# Reading a nanobody interface on a SPOR domain protein

The target is a SPOR domain-containing protein from Roseobacteraceae: MTPQKRIPLSLLGAATGLILASLATGAQAACYVEFKAKKDNPLQLFHEVVRIEGPCTQANARAQLQQRLARQGITLLKVMSVRDE

The starting binder is a nanobody of 125 residues: DVQLVESGGGLVQPGGSLRLSCAASGRIFSNSARGWFRQAPGKEREFVVAIFNSGGDDDAVSLEGRFTISRDNAKNTVYLQINSLRPEDTAVYYCASILLRSVPDPGNGEGVAYWGQGTLVTVSS

Predicted starting complex, target first:
Amino acid sequence: MTPQKRIPLSLLGAATGLILASLATGAQAACYVEFKAKKDNPLQLFHEVVRIEGPCTQANARAQLQQRLARQGITLLKVMSVRDE
Amino acid sequence: DVQLVESGGGLVQPGGSLRLSCAASGRIFSNSARGWFRQAPGKEREFVVAIFNSGGDDDAVSLEGRFTISRDNAKNTVYLQINSLRPEDTAVYYCASILLRSVPDPGNGEGVAYWGQGTLVTVSS
Repeated sequence: MTPQKRIPLSLLGAATGLILASLATGAQAACYVEFKAKKDNPLQLFHEVVRIEGPCTQANARAQLQQRLARQGITLLKVMSVRDE
Repeated sequence: DVQLVESGGGLVQPGGSLRLSCAASGRIFSNSARGWFRQAPGKEREFVVAIFNSGGDDDAVSLEGRFTISRDNAKNTVYLQINSLRPEDTAVYYCASILLRSVPDPGNGEGVAYWGQGTLVTVSS
């Protein structure tokens, strides 16, 4: 008397859907920021693209880059673009 | 090689304005900026203003708001406008071509690849 183990389609679908949703949200959502910056004494100028963490917005990009660059004595001048890829 | 030729220096009164020109010849790199430095007698050369050659916008970085920079791409020329001139603005003004650096920066060297010969600005009372 072994009960037939029927895995509900909703459980398989939910687990598969959660995995696919997590992969689509986490694996494909990379935020790239194009910016211009400077460092003084001596003068150096920067125009680059880097990856950032968290929300892919102008505000988060500016805040995160400003802190990250400041540790190296680099002043953020402008966030040129923010791309969610 | 890039050659930079400054012009427009001279004698001006305090409170006046002056426009310096820097014509560039030779190879101009998109990964560079053009700018102005100055050196007063007995002082170190200091940064005044720069503008990026690329990025689609006319982005500028200046020592203070009295200094503005503009670019005429057809003439390969950048201009420094100096307003509200003061006696302490007396210096030799140098045009510069500045290579862009990567972050993190592995070096501490100045990024200027080419200097002009300089143009003298004298502000006298």

The site centres on the target strand from Gln44 to Glu48, which presents Leu45 and Phe46. Nearby lie the loop residues Pro42 and Leu43, a basic patch formed by Lys36 and Lys78, and a helix carrying Leu69 and Gln72. The binder lays CDR3 along the strand, sets CDR2 against the lysines, and meets Leu43 with its framework. Numbering is sequential along each chain and follows no antibody scheme.

Every structure and outcome here is a computer prediction, not an assay result. Each variant is compared with the baseline, the best design up to that point. Substitutions are always on the binder.

## CDR2 and CDR3 along the target strand

The first variant combines F52L, R101Q and P104S. Binder Phe52 lies against target Lys36, Leu45, His47 and Leu77. Binder Arg101 rests on target Gln44 and Phe46 and pairs its backbone with Leu45, while Pro104 grazes Gln72. The trio is predicted to leave binding about unchanged, so the baseline stays. Leu52 gives up target His47 and Leu77, Gln101 keeps the arginine's contacts, and binder Ser102 and Val103 gain hydrogen bonds. Losses and gains may cancel.

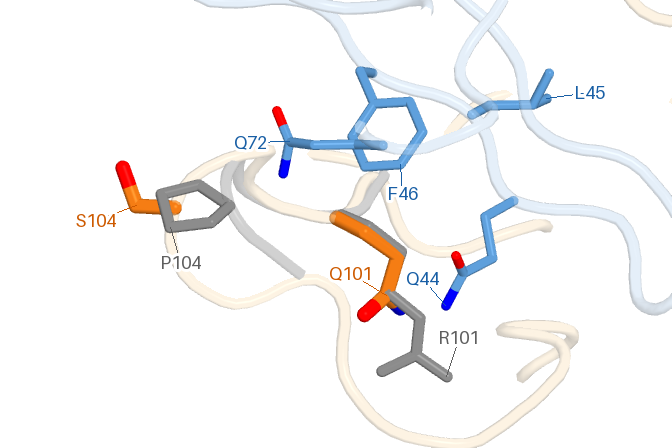
R101Q and P104S near target Gln44, Leu45, Phe46 and Gln72, with old side chains gray, new ones orange and target residues blue. Throughout, dashed lines are the polar contacts of just the one model drawn; the text follows the consensus of the predictions, so the two can differ.

E110D shortens a CDR3 glutamate that leans on target Pro42. Its affinity is estimated to be higher, and it becomes the baseline. Asp110 only brushes target Pro42 and Leu43. Binder Pro106 now meets Phe46, while Phe37 and Gly111 lose contact with target Leu43. The benefit may come from how the loop settles.

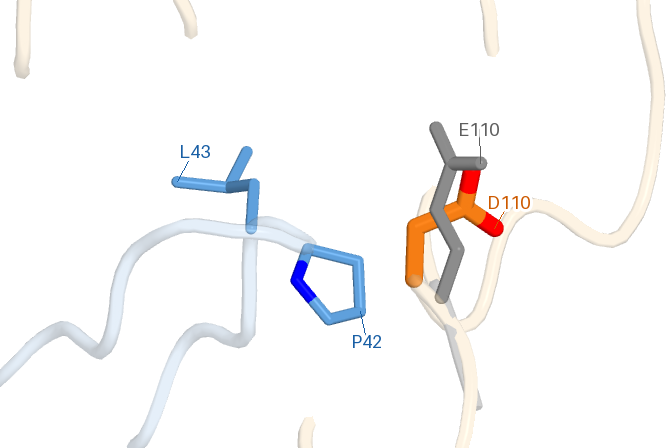
E110D beside target Pro42 and Leu43.

## The CDR2 face

D59Y replaces the aspartate that forms salt bridges with target Lys36 and Lys78. The predicted result is a large loss. No reliable pose emerges, but a bulky, neutral ring is probably a poor substitute for a carboxylate between lysines.

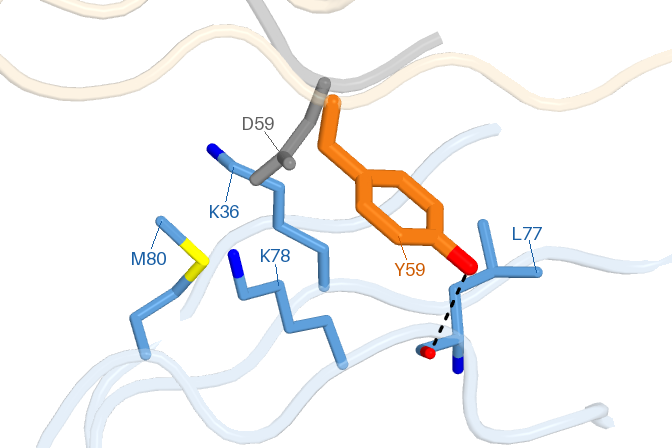
D59Y with target Lys36, Leu77, Lys78 and Met80.

F52H changes the ring nestled among target Lys36, Leu45, His47 and Leu77. Modelled binding falls far below the baseline. The complex cannot be placed with confidence; histidine is plausibly too polar for a pocket lined by leucines.

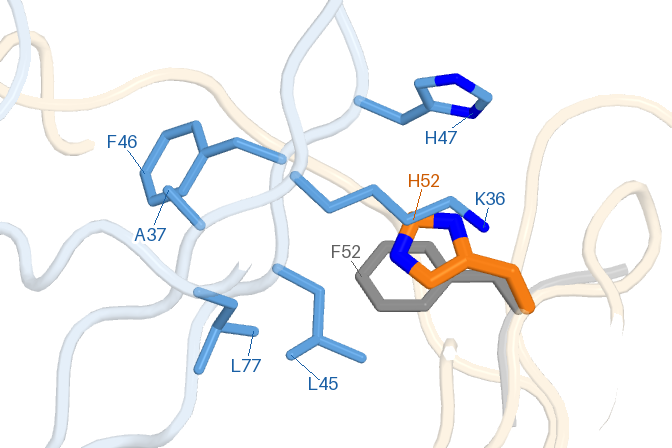
F52H, laid onto the earlier design's pose, among target Lys36, Leu45, His47 and Leu77.

## The CDR3 turn and the pocket beside Leu45

D110P removes the aspartate that skims target Pro42 and Leu43. Per the model, this probably impairs recognition. Pro110 makes no lasting target contact. So little is lost directly that the contacts leave the decline unexplained.

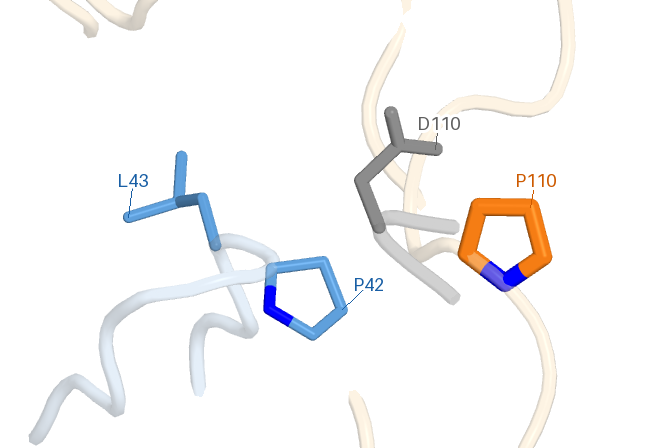
D110P near target Pro42 and Leu43.

P106Q alters the proline resting on target Phe46. It is expected to leave binding much as it is, and is not kept. Gln106 hydrogen-bonds to target Lys39 and Gln72, apparently an even trade of nonpolar contact for polar ones.

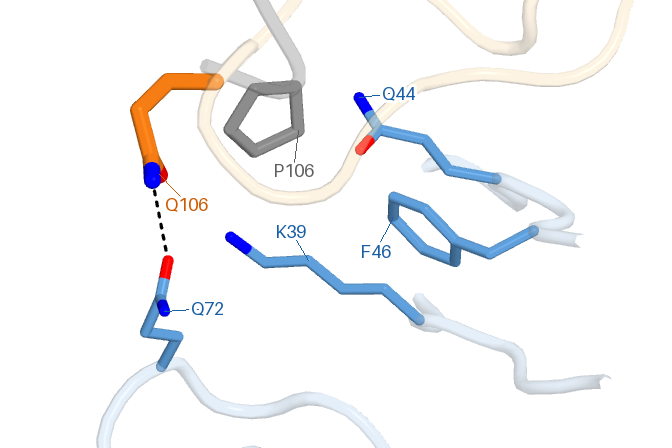
P106Q with target Lys39, Gln44, Phe46 and Gln72.

The next variant carries F29S, R101G and V112L. Binder Phe29 and Val112 have no stable target contacts, whereas Arg101 covers target Gln44 and Phe46. Affinity is estimated to be lower than the baseline's. Gly101 retains only the backbone pairing with target Leu45, and Leu112 reaches target Ile7. The pose shifts, and the backbone bond to target Gln44 passes from binder Gly107 and Gly109 to Pro106. That rearrangement may be the cost, though no single substitution can be blamed.

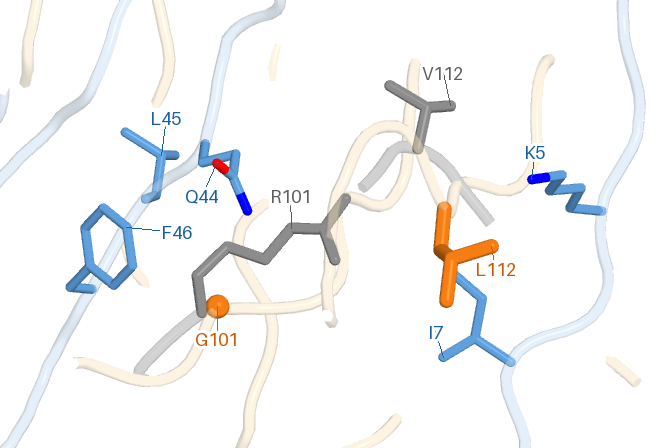
R101G and V112L near target Ile7, Gln44, Leu45 and Phe46, with the old binder laid onto the new pose.

F52I puts a branched side chain in place of the ring that spans target Lys36, Leu45, His47 and Leu77. The computed verdict is a large loss. Ile52 keeps most of these partners and adds a backbone bond to Lys36, but misses Leu77. Leucine also misses Leu77 in the first variant, without an overall penalty, so isoleucine's branching next to the backbone may be the difficulty.

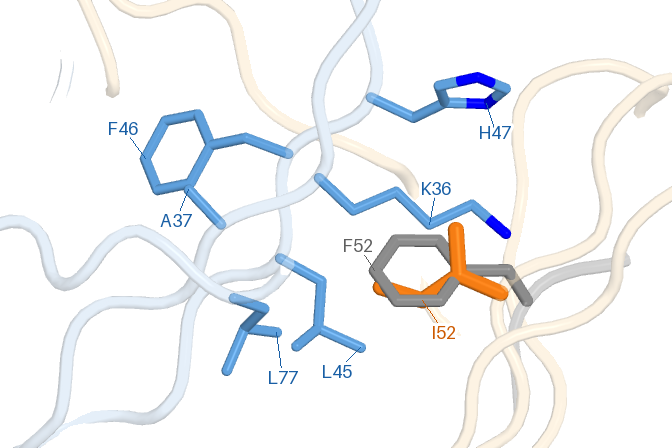
F52I among target Lys36, Leu45, His47 and Leu77.

## Around the CDR3 loop

R34M, D105E and N108G come together. Binder Arg34 in CDR1 and Asp105 in CDR3 make no regular target contact, and Asn108 just reaches target Gln44. Predicted binding rises, and all three enter the baseline. Met34 and Glu105 remain off the target, Gly108 grazes Pro42 and Gln44, and contact with target His47 passes from binder Phe52 to Ser54. Glycine may ease the turn, but these small changes do not explain the gain.

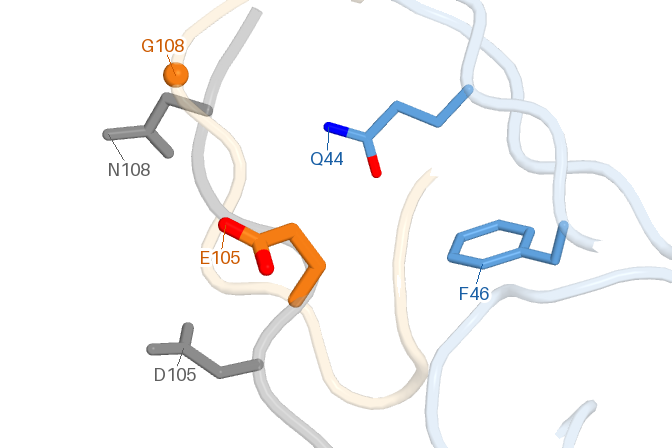
N108G and D105E near target Gln44 and Phe46.

I98M, P104Y and G109W enlarge three CDR3 residues. Binder Ile98 sits on target Leu45, Pro104 skims Gln72, and Gly109 bonds through its backbone to Gln44. The model suggests that recognition is impaired. Met98 adds target Leu43 and Tyr104 finds Val50, but Trp109 loses the Gln44 bond. Binder Asp59 also packs less against target Lys78, and Val103 less against Glu48. The added nonpolar contact seemingly fails to repay these losses.

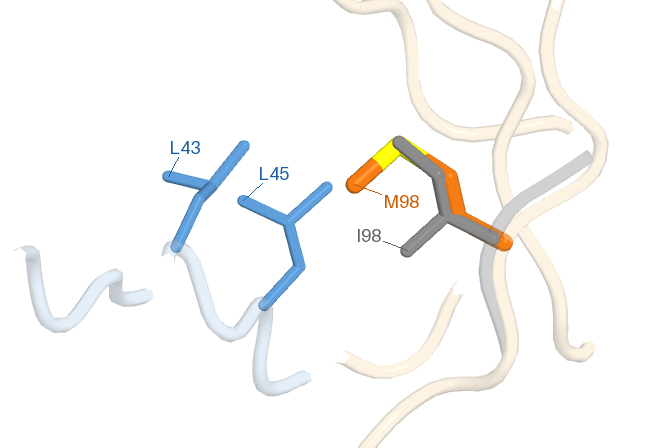
I98M beside target Leu43 and Leu45.

L99K places a charge at a CDR3 position with no persistent target contact. It is predicted to weaken binding greatly. Lys99 hardly reaches target Leu45, yet CDR2 suffers: binder Ser54 loses target Lys36 and His47, and binder Asp57 loses a salt bridge with Lys78. Leu99 may therefore support the binder's own shape.

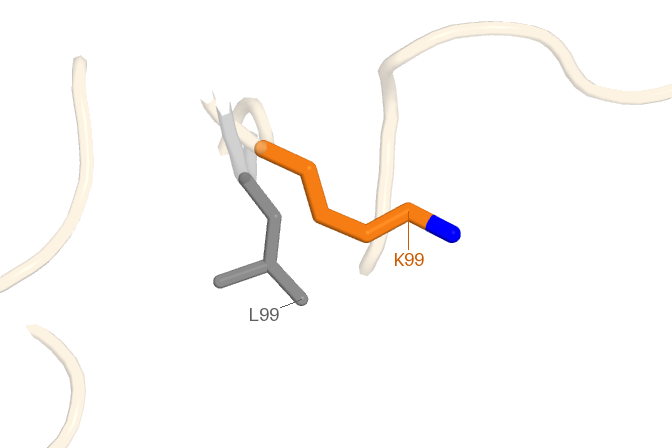
L99K, with no target residue close enough to be drawn.

F29S returns, now with P104A and P106A. In this baseline, binder Phe29 and Pro106 have no consistent target contact, and Pro104 brushes target Gln72. Estimated affinity is higher, and all three are carried forward. Ser29 and Ala104 stay clear of the target, while Ala106 settles on Phe46. Binder Ser102 gains a hydrogen bond to target Glu48, Val103 reaches Phe35, and framework Phe37 regains Leu43. Removing the prolines may let the loop seat better, although none of the substitutions is tested alone.

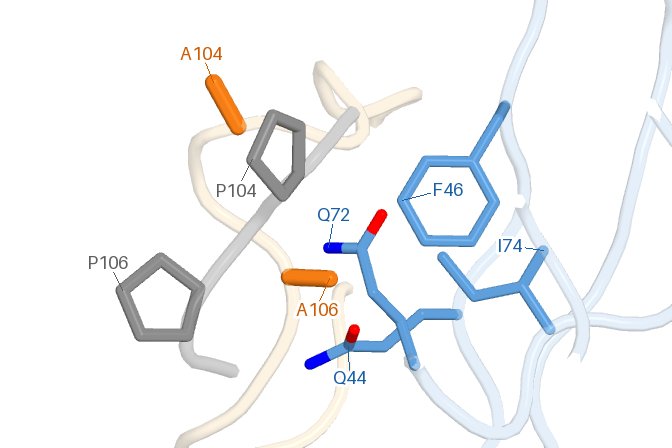
P106A and P104A near target Gln44, Phe46, Gln72 and Ile74, with the old binder laid onto the new pose.

I98V, R101L and G107L alter residues along the strand. Binder Ile98 touches target Leu45, Arg101 lies across Gln44 to Phe46, and Gly107 makes a backbone bond to Gln44. The prediction is a large loss. Val98 and Leu101 preserve their contacts, and Leu101 adds backbone pairing with target His47. However, Leu107 leaves the target, and binder Asp57 loses Lys78 and Met80. Disturbing the turn may unsettle CDR2 as well.

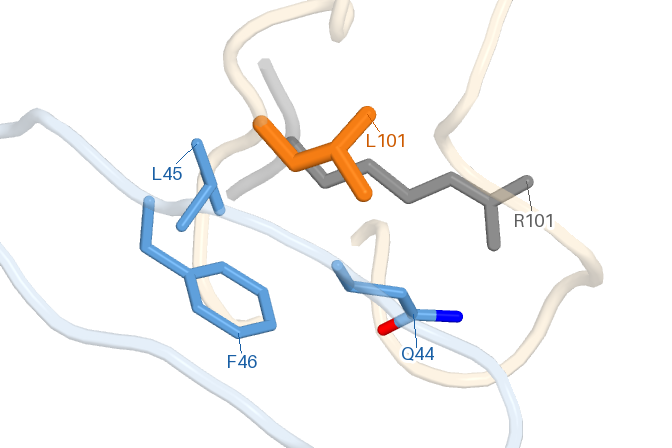
R101L against target Gln44, Leu45 and Phe46.

## The lysine patch and the turn over Gln44

D59W, I98M and A106Y replace, respectively, the partner of target Lys36 and Lys78, a contact with Leu45, and a contact with Phe46. Computed binding drops far below the baseline. Met98 keeps Leu45, and Tyr106 spreads over target Lys39, Phe46 and Ile74. Trp59 lies on target Leu77 and Lys78 without salt bridges, and binder Asp57 loses its bridge too. As with D59Y, lost charge pairing is a likely cause.

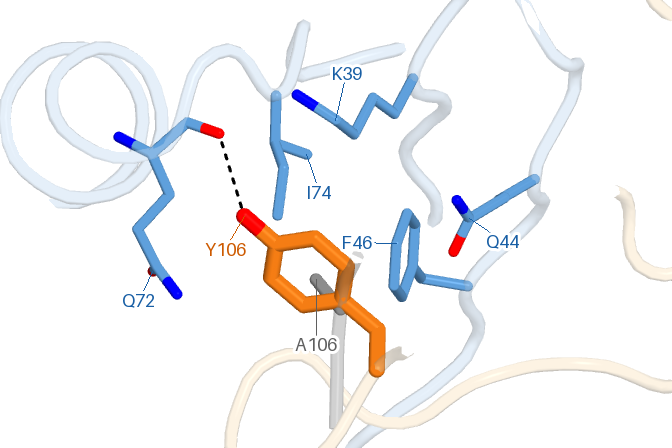
A106Y with target Lys39, Phe46 and Ile74.

S54Q, D59E and G108Q each lengthen a residue. Binder Ser54 hydrogen-bonds to target Lys36 and His47, Asp59 bridges Lys36 and Lys78, and Gly108 skims Pro42 and Gln44. Per the model, recognition is probably much impaired. Gln54 loses the hydrogen bond to target His47, Glu59 bridges only Lys78, and binder Gly109 releases Gln44 while Gln108 adds nothing. Charge alone may not suffice at position 59, though the other substitutions could share the blame.

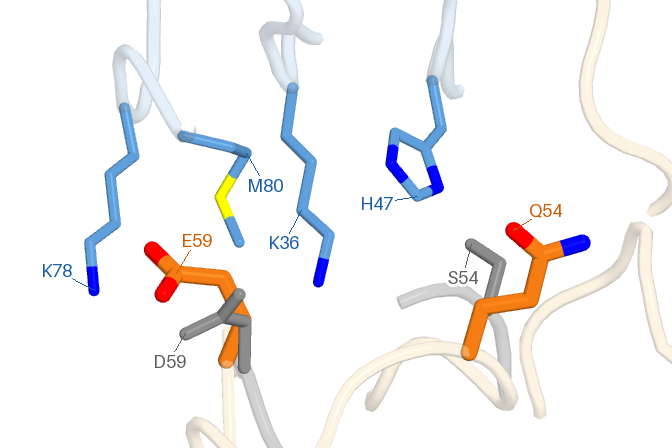
D59E and S54Q with target Lys36, His47, Lys78 and Met80.

F52L is next joined by G108H and G109P. Binder Phe52 now contacts target Lys36, Leu45 and Leu77, Gly108 grazes Pro42 and Gln44, and Gly109 bonds to Gln44. Together they are predicted to weaken binding sharply. Leu52 keeps only Lys36, and binder Ser54 loses its contacts. His108 takes up a backbone bond to target Gln44, but Pro109 disengages. Since Leu52 is tolerated in the first variant, the altered turn may contribute substantially.

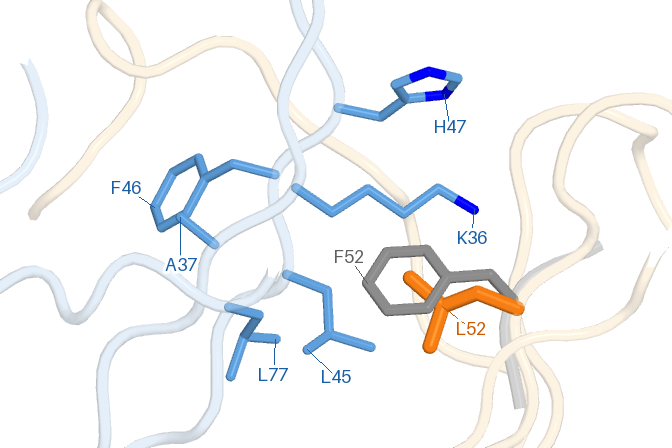
F52L among target Lys36, Leu45, His47 and Leu77.

F52S, L100M and G107L affect binder Phe52 and Leu100, which both lie on target Leu45, and Gly107, which bonds to Gln44. Affinity is estimated to be far lower. No dependable pose is found. Serine presumably leaves the pocket unfilled, and leucine may again disturb the turn.

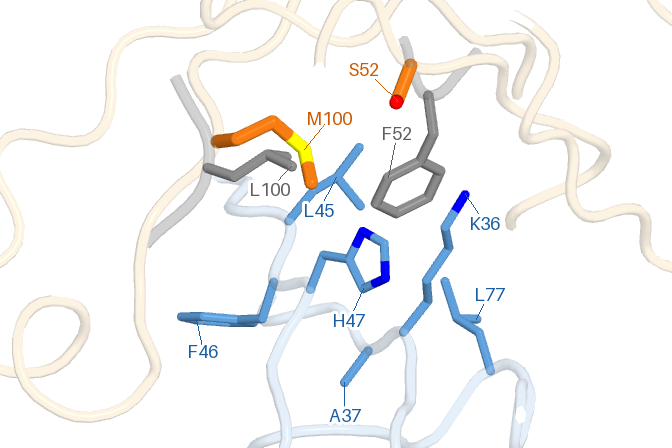
F52S and L100M near target Lys36, Leu45, His47 and Leu77.

## The edge near Pro42

D110N neutralises an aspartate that now rests on target Pro42. The computed call is essentially no change, and the baseline stands. Asn110 lightly touches target Pro42 and Leu43, and binder Asp57 slips off Met80. Negative charge appears unnecessary at position 110.

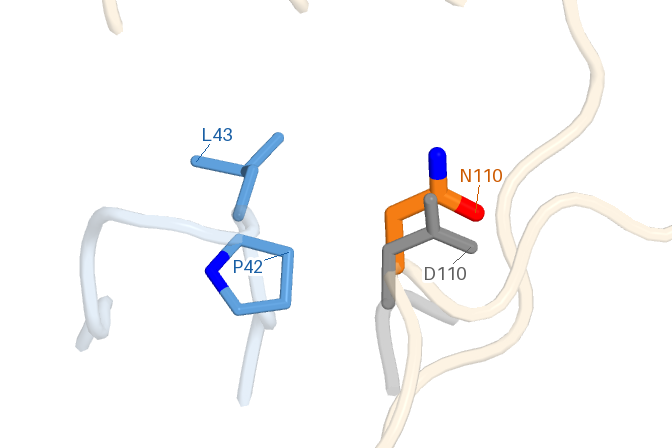
D110N beside target Pro42 and Leu43.

R101G, G108R and D110P change the residue covering target Gln44 and Phe46, the glycine skimming Pro42 and Gln44, and the aspartate on Pro42. Predicted binding is level with the baseline, which is retained. Gly101 keeps its backbone pairing with target Leu45, Arg108 grazes Gln44, and Pro110 makes no lasting contact. Binder Gly109 releases target Gln44, and Ala106 moves from Phe46 to Ile74. R101G and D110P each appear in earlier losses, so their effects seem to depend on the surrounding loop.

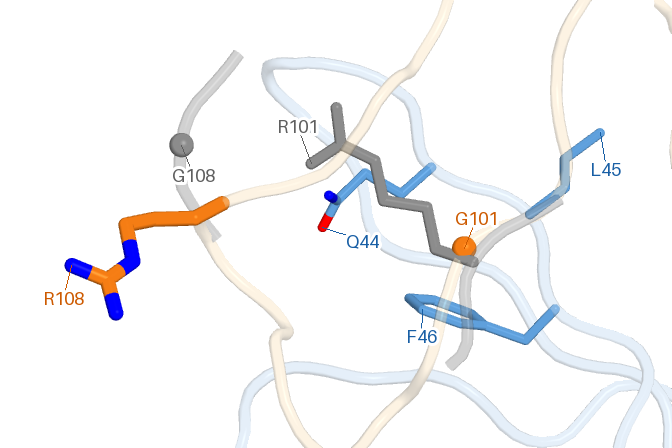
R101G and G108R near target Gln44, Leu45 and Phe46.

## The whole interface

The best design carries F29S, R34M, P104A, D105E, P106A, N108G and E110D. It is predicted to bind far better than the starting nanobody, with a confidently modelled interface.

Its sequence is: DVQLVESGGGLVQPGGSLRLSCAASGRISSNSAMGWFRQAPGKEREFVVAIFNSGGDDDAVSLEGRFTISRDNAKNTVYLQINSLRPEDTAVYYCASILLRSVAEAGGGDGVAYWGQGTLVTVSS

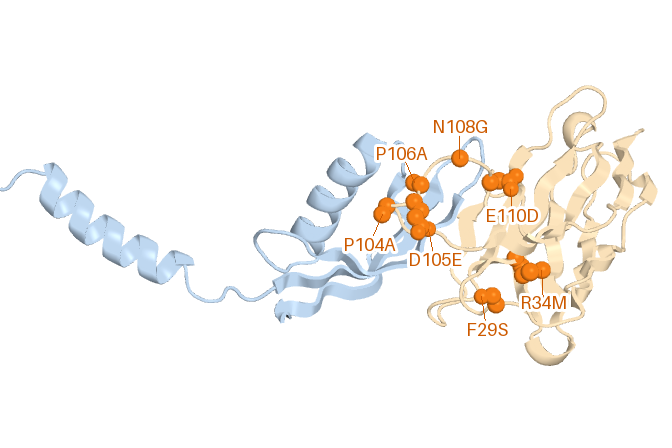
The final complex, with the target pale blue, the binder pale orange and side chains that differ from the start as orange spheres.

The predictions favor a nonpolar cover over target Leu45, supplied by binder Phe52, Ile98 and Leu100, with framework Phe37 and Phe47 on target Leu43. Phenylalanine is the safest choice at position 52: histidine and isoleucine fare badly, and leucine is tolerated in only one combination. Facing target Lys36 and Lys78, the predictions favor short acidic side chains, Asp59 supported by Asp57, with a small Ser54 beside target His47.

In CDR3, the backbone pairing of position 101 with target Leu45 survives several different side chains. Binder Ser102 offers a hydroxyl to target Glu48, and Val103 fills a hydrophobic patch formed by target Phe35, Phe46, Leu69 and Ile74. The best modelled loop has alanines at 104 and 106, glycines from 107 to 109 over target Gln44, and aspartate or asparagine at 110.

The predictions argue against aromatic residues at binder position 59, lysine at 99, and bulky or rigid replacements for Gly107 and Gly109, although those glycines are changed only in combinations. Here the predicted gains come from keeping the central contacts and adjusting the residues around them.